Designing a minibinder for an alcohol dehydrogenase-like protein

The starting design is a helical minibinder of 69 residues that lays two helices against its target, an alcohol dehydrogenase-like N-terminal domain-containing protein. The structures and binding effects described here are plausible, but they come from computation, not measurement.

Target sequence: MEHRALWYRKFGPPEDCLSLESAPLGPRPEGALRVEMRLAPVNPSDLIPMTGAYRHRVQPPLVAGYEGVGQVVEAPAAYQHLIGQRVLPLRGDGTWQTHIDADPTLAIPVPEDIPDALAARAYINPMAAHLMLKTWPVKDRHVLLTGAGSTCASLLAQWAWQQGARSVTGIYRSESRKAELAAMGVESVSLADAARIREAAKNAGITLDALGGEVGSLILNTMPLGGAFVSYGLLSGRPVMAEAHARETHTRFHMRESLGPMTHQAWQSLFQEVWPKLRAADMLDTDLYNLEDWQAALAAYAKPGSRKPLLNLQA

Starting design: NKKKKMLKKMKKMVEKLMDMVMKIQKEMEELMRKNGASEEEIKEFEEEMEKIYELLEEMMIYINALMSQ

Predicted starting complex, target first:
Amino acid sequence: MEHRALWYRKFGPPEDCLSLESAPLGPRPEGALRVEMRLAPVNPSDLIPMTGAYRHRVQPPLVAGYEGVGQVVEAPAAYQHLIGQRVLPLRGDGTWQTHIDADPTLAIPVPEDIPDALAARAYINPMAAHLMLKTWPVKDRHVLLTGAGSTCASLLAQWAWQQGARSVTGIYRSESRKAELAAMGVESVSLADAARIREAAKNAGITLDALGGEVGSLILNTMPLGGAFVSYGLLSGRPVMAEAHARETHTRFHMRESLGPMTHQAWQSLFQEVWPKLRAADMLDTDLYNLEDWQAALAAYAKPGSRKPLLNLQA
Amino acid sequence: NKKKKMLKKMKKMVEKLMDMVMKIQKEMEELMRKNGASEEEIKEFEEEMEKIYELLEEMMIYINALMSQ
């Protein structure tokens, strides 16, 4: 049985430090599930660790990838009921590989009605969006989203409406995303339109910011006191710069901090909250690539307006 | 060239700083345990250290972004 995995053994640009390696599949460790992987997406959060930005908590050699879906093919006696079921083998070994030996207490069972393409993407963006809206509720509030064409912003918009937001405004860059924003009931504002951005910010009770940079700073420094500006991504590559009056408005969301104190029971139960929301959600399209074509997937994803790559992990 | 060289040097400096902070944290936690610190006290220290790492992470992301321009 062949095992294939995308390893990085040193820090560097993903295209330079990733290597697809093959080896004979070893014996399953006692106590682990053996998961035959099916699909894993490429998210920005999968690529950043390879650059060394998280060197305090990420140490190569590692298999890349933080989410995906597979089928349990072997299990310990206590978990035999999982054999044949699909799981998300999360918070363990990297997901850009054909087989994972997963901790059964962390693996998330996938409901039978959730297709593989949705299940593979059920953690990174959906959990982030879900946890942000639990931490910063938006009922009856004016919500401002940056990076409005992204998967996470799309879910935030849809679920903000479900929570009863008073309005949802999205700051977009690519005109190709306007129709999707309109379909979600999002009032769209061009990233280039500073006057409209300022007007939206003056009324925003909550901003969920994926961008940082000059646009994020403008919004943060314009928002009324008492609002919340939540930084959850740095798509611009730059942090926001808060003026003195805005420092208390600015907070950061890091999913690992929300999940870190969570008990095993709470972790398993959390997905019971997410699955129904995912069933109803409109997810942005993906492009499928075989694992051996990973270089093409990363190259395509680097282009503006690209669809999220989905890696086919089956031989 | 001179800009890329400076950014590479800055990146290495932040990498070294992150490594030093990690070493300090490890040594501090070892000392705290020897002096009878509870697991709760260790956890509180780790939470404060995480705030430092978050700033260093942002610095690295920024440097990487500048290098890619």
């Amino acid at each position: 049985m062949e095992h294939r995995a995308l390893w990085y053994r040193k820090f560097g640009p993903p295209e330079d430090c990733l290597s697809l390696e093959s080896a004979p599949l070893g014996p399953r460790p006692e106590g682990a599930l053996r998961v035959e992987m099916r699909l894993a997406p490429v998210n920005p959060s999968d690529l950043i660790p390879m650059t060394g930005a998280y060197r305090h908590r990420v140490q190569p050699p590692l298999v890349a990838g933080y989410e995906g879906v597979g089928q349990v093919v072997e299990a310990p006696a206590a978990y035999q009921h999982l054999i044949g079921q699909r799981v998300l083998p999360l918070r363990g070994d990297g997901t850009w590989q054909t087989h994972i030996d997963a901790d059964p207490t962390l693996a998330i069972p996938v409901p039978e009605d959730i297709p593989d393409a949705l299940a593979a993407r059920a953690y990174i963006n959906p959990m982030a969006a879900h946890l942000m809206l639990k931490t910063w509720p938006v009922k009856d509030r004016h919500v401002l989203l940056t990076g409005a064409g992204s998967t996470c912003a799309s879910l935030l918009a849809q679920w903000a409406w479900q929570q009863g937001a008073r309005s949802v405004t999205g700051i977009y860059r690519s005109e190709s995303r306007k129709a999707e924003l309109a379909a979600m009931g999002v009032e769209s504002v061009s990233l280039a339109d500073a006057a409209r951005i300022r007007e939206a910010a003056k009324n925003a009770g909550i901003t969920l910011d994926a961008l940082g940079g000059e646009v994020g700073s403008l919004i943060l420094n314009t928002m009324p006191l008492g609002g919340a500006f939540v930084s959850y991504g740095l798509l611009s590559g730059r942090p926001v710069m808060a003026e003195a009056h805005a420092r208390e408005t600015h907070t950061r969301f890091h999913m690992r901090e929300s999940l870190g104190p969570m008990t095993h029971q709470a972790w398993q139960s959390l997905f019971q909250e997410v699955w129904p929301k995912l069933r109803a959600a409109d997810m942005l399209d993906t492009d499928l690539y075989n694992l051996e074509d990973w270089q093409a997937a990363l190259a395509a994803y680097a282009k503006p307006g690209s669809r999220k790559p989905l890696l086919n992990l089956q031989a | 060239n001179k800009k890329k060289k400076m950014l590479k040097k800055m990146k290495k400096m932040v990498e070294k700083l992150m490594d030093m902070v990690m070493k300090i944290q490890k040594e501090m936690e070892e000392l705290m345990r020897k002096n009878g610190a509870s697991e709760e006290e260790i956890k509180e220290f780790e939470e404060e250290m995480e705030k430092i790492y978050e700033l260093l992470e942002e610095m690295m992301i920024y440097i990487n972004a500048l290098m890619s321009q």

The binder's first helix meets a target loop at R55 and H56. Its second helix runs past the same loop and reaches further, to target residues R252 through E257 and a loop spanning L234 to R238. Each new design is compared with the reference, the best design so far, which at first is the starting one.

1. What does M60H do? Binder M60, on the second helix, rests against target A53. The mutation is predicted to leave binding about the same, so the reference stays. Histidine spreads across target T51, G52 and A53, while binder N64 loses its hydrogen bond to T51. These and other small shifts may cancel out.

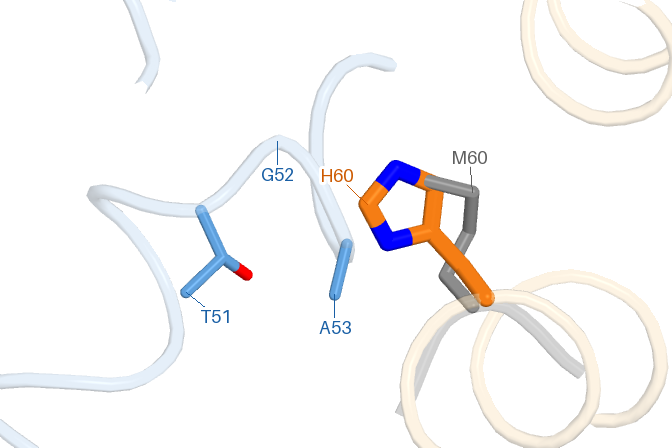
M60H beside target T51, G52 and A53, with the old side chain in gray, the new one in orange and the target's residues in blue. In every panel, a dashed line is a polar contact in that particular model; the text counts only contacts that most of the models share.

2. How does D19N fare? Binder D19, on the first helix, forms a salt bridge with target R55. The mutation is predicted to impair binding and is dropped. The model cannot place this design reliably, so its contacts are unknown. Asparagine is about the size of aspartate but neutral, which points to the missing charge as the likely cause.

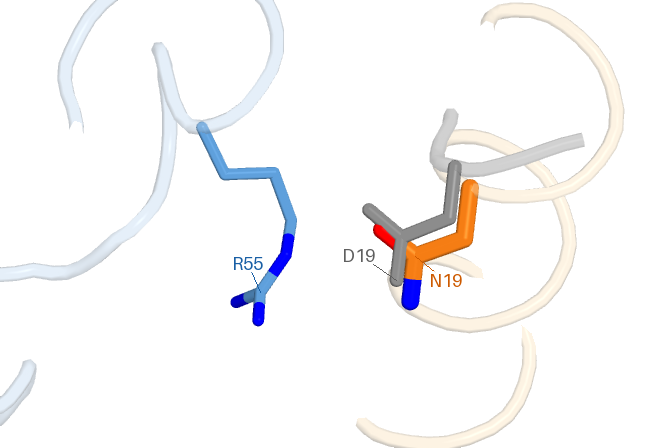
D19N shown with target R55.

3. What happens with M18L? Binder M18 lies against target R55 and H56. The swap is computed to be unfavorable and is not kept. Leucine touches the same residues, so the contacts don't explain the result. Perhaps unbranched, flexible methionine follows the loop's surface more closely.

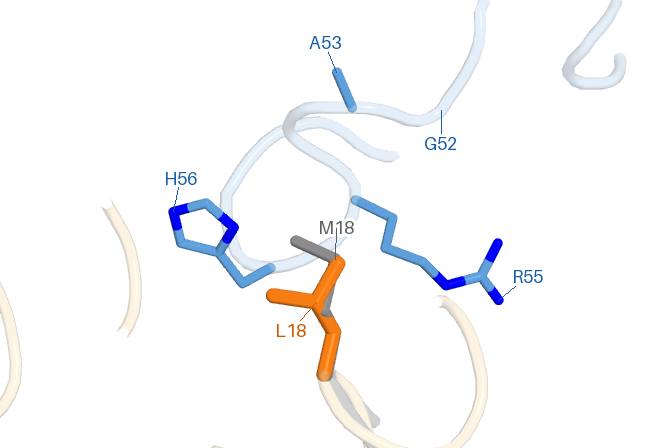
M18L shown with target G52, A53, R55 and H56.

4. What about E50W? Binder E50, on the second helix, pairs with target R256 but also sits near the like-charged target E257. Predicted binding hardly changes, and the reference stands. Tryptophan leans on target H56, R57 and R256, and binder E54 takes over the salt bridge to R256. This looks like an even trade of a charged contact for a broad aromatic one.

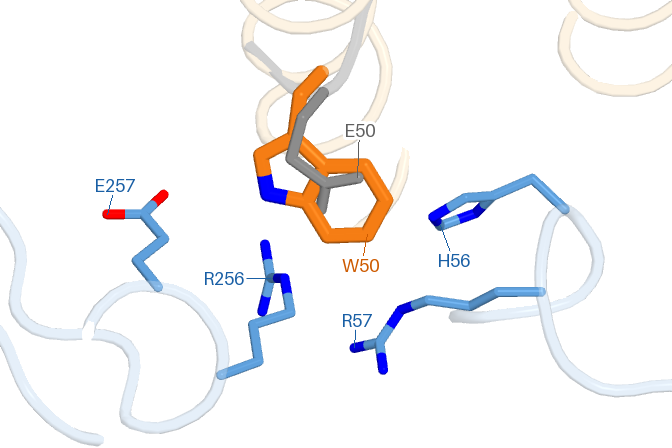
E50W shown with target H56, R57, R256 and E257.

5. What do A65T and Q69E do together? Binder A65 touches target G237, while Q69, at the binder's tail, makes no lasting contact. The pair is predicted to improve binding, and this design becomes the reference. T65 stays against G237 and adds a hydrogen bond to its backbone, and E69 forms a salt bridge with target R238, although binder I61 slips off target L234. A glycine leaves its backbone accessible to a short polar side chain, and arginine welcomes an acid, so either mutation or both could be responsible.

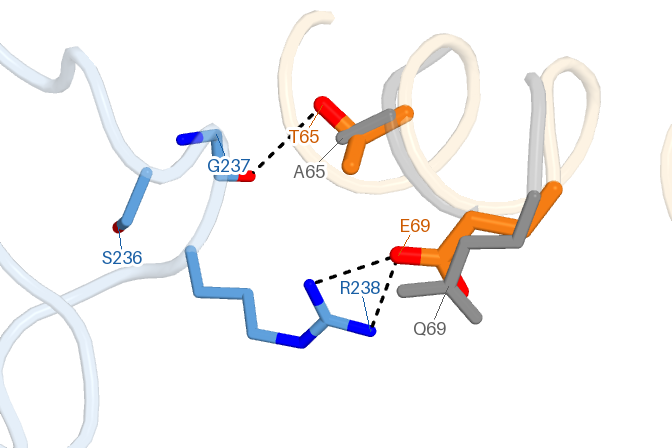
A65T and Q69E shown with target S236, G237 and R238.

6. How does M18I combined with T65A compare? In the reference, binder M18 touches target R55 and H56, and T65 hydrogen bonds to the backbone of target G237. The combination is computed to be unfavorable, and neither mutation is kept. Isoleucine retains methionine's partners, alanine touches G237 without the hydrogen bond, and binder E57 loses its salt bridge to target R256. The missing backbone bond is a plausible cause, but branching at position 18 may also matter.

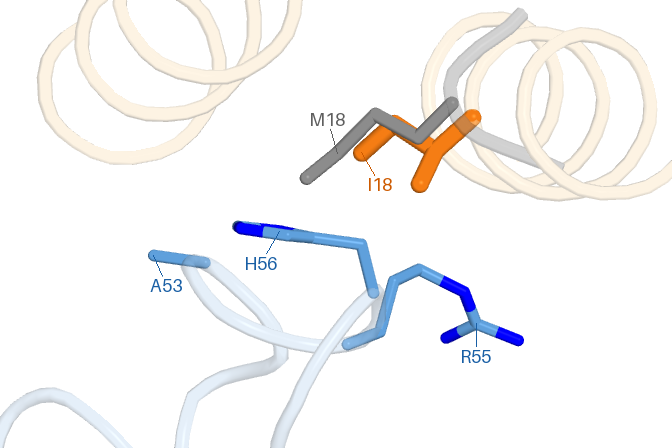
M18I shown with target A53, R55 and H56.

7. What follows from M18S with E54L? Binder M18 covers target R55 and H56, while binder E54 lies against target H254, close to the negative charge of target E257. Together the mutations are predicted to impair binding, so the reference holds. Little serine touches only R55, and leucine contacts both H254 and E257. Lost coverage of the loop may outweigh any relief from repulsion, though the two mutations' effects cannot be separated.

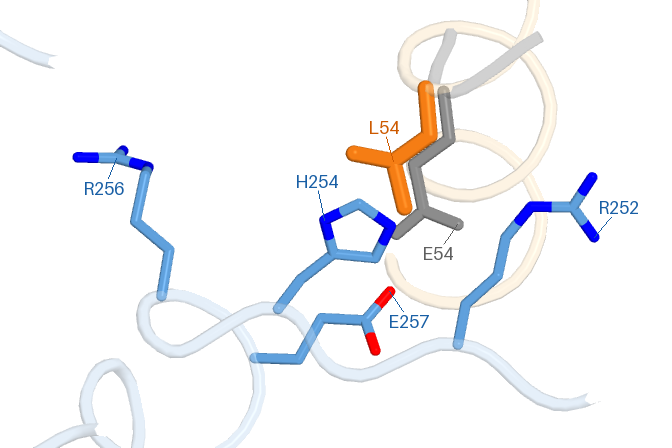
E54L shown with target R252, H254, R256 and E257.

8. What is the effect of T65N? Binder T65 sits against target G237 and hydrogen bonds to its backbone. The change is computed to be unfavorable, and threonine stays. Asparagine still touches G237 but makes no hydrogen bond there. Polarity alone seems insufficient, and threonine probably holds its hydroxyl at a distance and angle that the longer amide does not match.

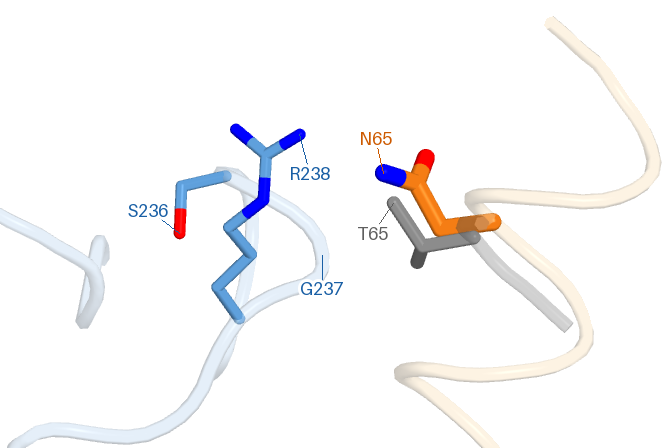
T65N shown with target S236, G237 and R238.

9. How does K43W turn out? Binder K43, on the second helix, just grazes target P261. Tryptophan here is predicted to impair binding and is set aside. It finds no lasting partner on the target, and the contacts offer little explanation. A large nonpolar ring at this exposed edge may simply have nothing to bury itself against.

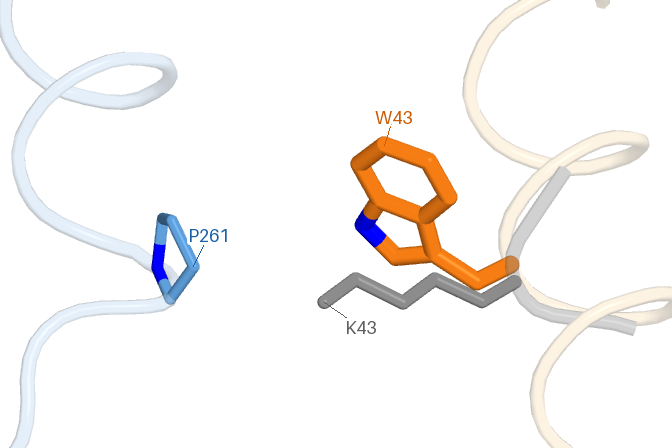
K43W shown with target P261.

10. What does E57A do? Binder E57 touches target Y54 and H56, hydrogen bonds to H56, and forms salt bridges with target R57 and R256. The mutation is predicted to improve binding, giving a new reference. Alanine nestles against target A53 and Y54, and the neighbors rearrange. Binder E50 trades its salt bridge with target R256 for a hydrogen bond to H56, and I61 regains target L234, while M18 leaves H56 and N64 loses its bond to target T51. A small side chain may let the helix settle better and avoid the cost of stripping water from a charge.

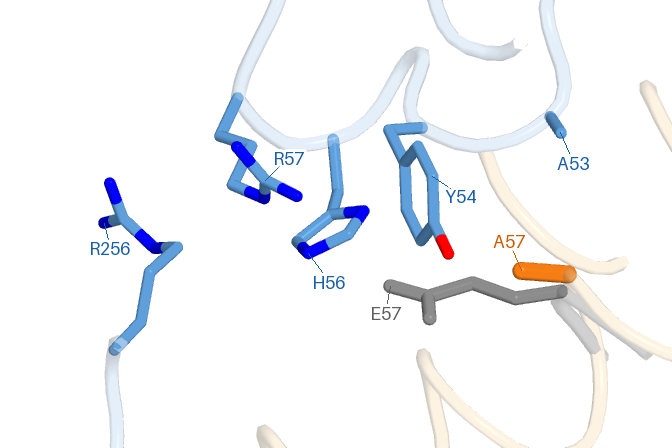
E57A shown with target A53, Y54, H56, R57 and R256.

11. And what about A57L? Binder A57 sits against target A53 and Y54. Leucine is computed to be strongly unfavorable, so alanine remains. No trustworthy binding arrangement emerges, leaving the reason uncertain. The space is probably tight: flexible glutamate could bend toward nearby arginines, whereas leucine's branched, nonpolar bulk may have nowhere to go.

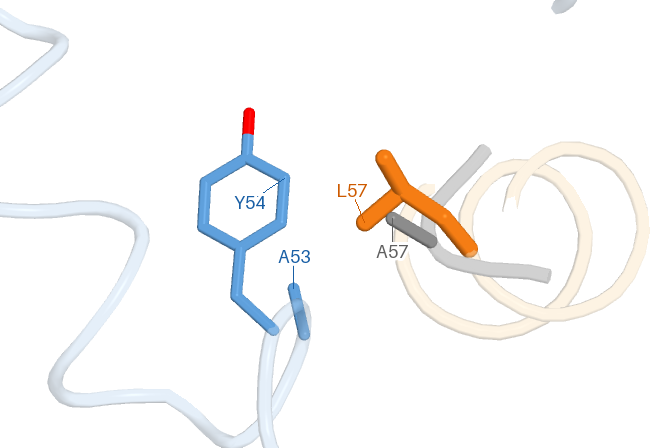
A57L shown with target A53 and Y54.

12. What comes of M67L? Binder M67, near the end of the second helix, has no regular partner on the target. The swap is computed to be about neutral and is not carried forward. Leucine also stays clear of the target, as fits an exchange of similar nonpolar residues outside the interface.

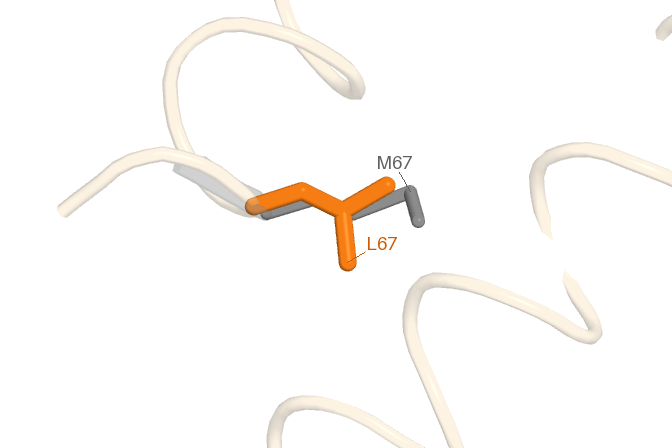
M67L, with no target residue close enough to be drawn.

13. What happens with D19F? Binder D19 still holds its salt bridge to target R55. The mutation is predicted to impair binding, and aspartate is retained. Phenylalanine makes no lasting contact with the target, and binder E15 pairs with R55 instead, apparently without making up the loss. As with D19N, the result suggests that this position needs its negative charge.

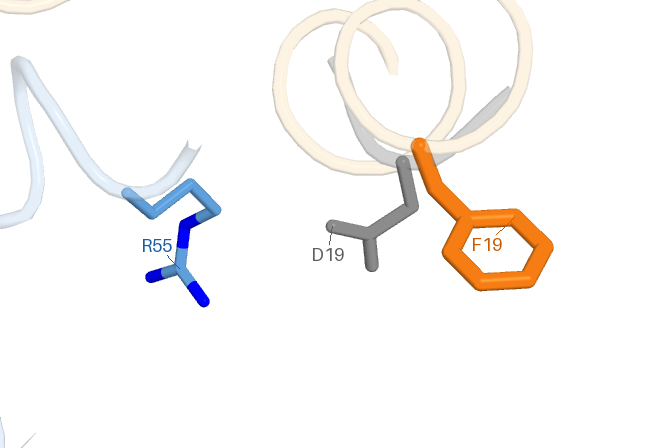
D19F shown with target R55.

14. How does M60H fare in the current reference? Binder M60 still rests against target A53. This time the mutation is predicted to improve binding, and it is kept. Histidine again spans target T51, G52 and A53, and binder M18 now reaches A53 too. The hydrogen bond from binder N64 to T51, which M60H cost in design 1, has already gone with E57A, so the wider contact may now come without that price. That explanation is tentative, since the reference also carries A65T and Q69E.

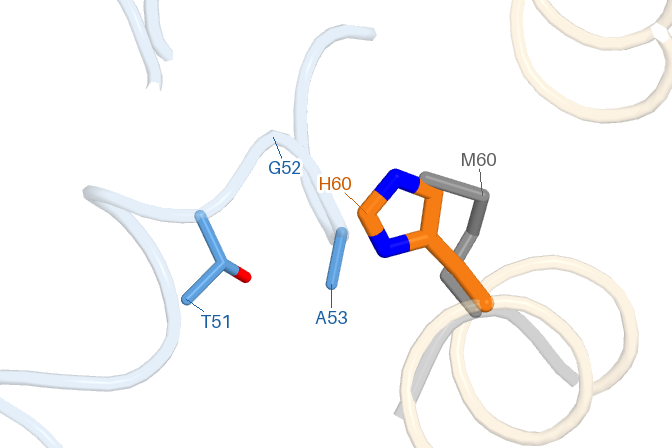
M60H shown with target T51, G52 and A53.

Design 14 is the best overall. It carries E57A, M60H, A65T and Q69E, has a confidently modelled interface, and is predicted to bind far better than the starting design.

Final design: NKKKKMLKKMKKMVEKLMDMVMKIQKEMEELMRKNGASEEEIKEFEEEMEKIYELLAEMHIYINTLMSE

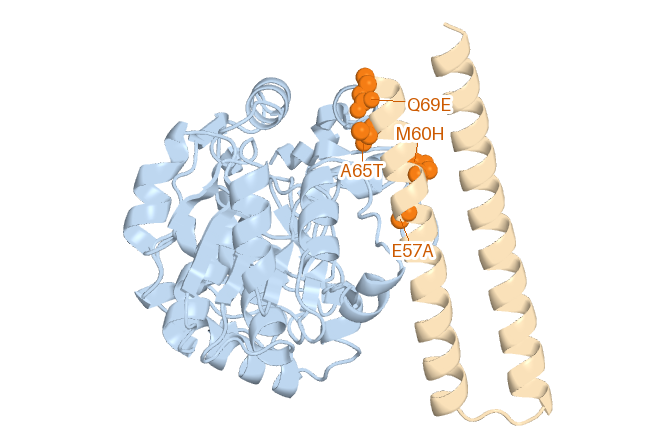
The whole final complex, with the target in pale blue, the binder in pale orange and the side chains that differ from the start as orange spheres.

So what does this target want from a binder? Along the target's loop from T51 to H56, the predictions favor an acid at binder position 19 to meet R55, flexible methionine at 18, and a very small side chain at 57 against A53 and Y54. Histidine at 60 is favored once the other retained mutations are present. Binder M22, E50 and Y53 surround target H56, and binder E58 pairs with target R252, though of these only position 50 was varied, and it tolerates tryptophan.

At the target's other loop, the predictions favor binder threonine at 65, bonded to the G237 backbone, together with glutamate at 69 facing R238. Binder I61 and Y62, both untested, supply nonpolar contact nearby. The predictions argue against removing the charge at binder position 19, putting leucine at 18 or 57, using asparagine at 65, or adding tryptophan at the edge position 43.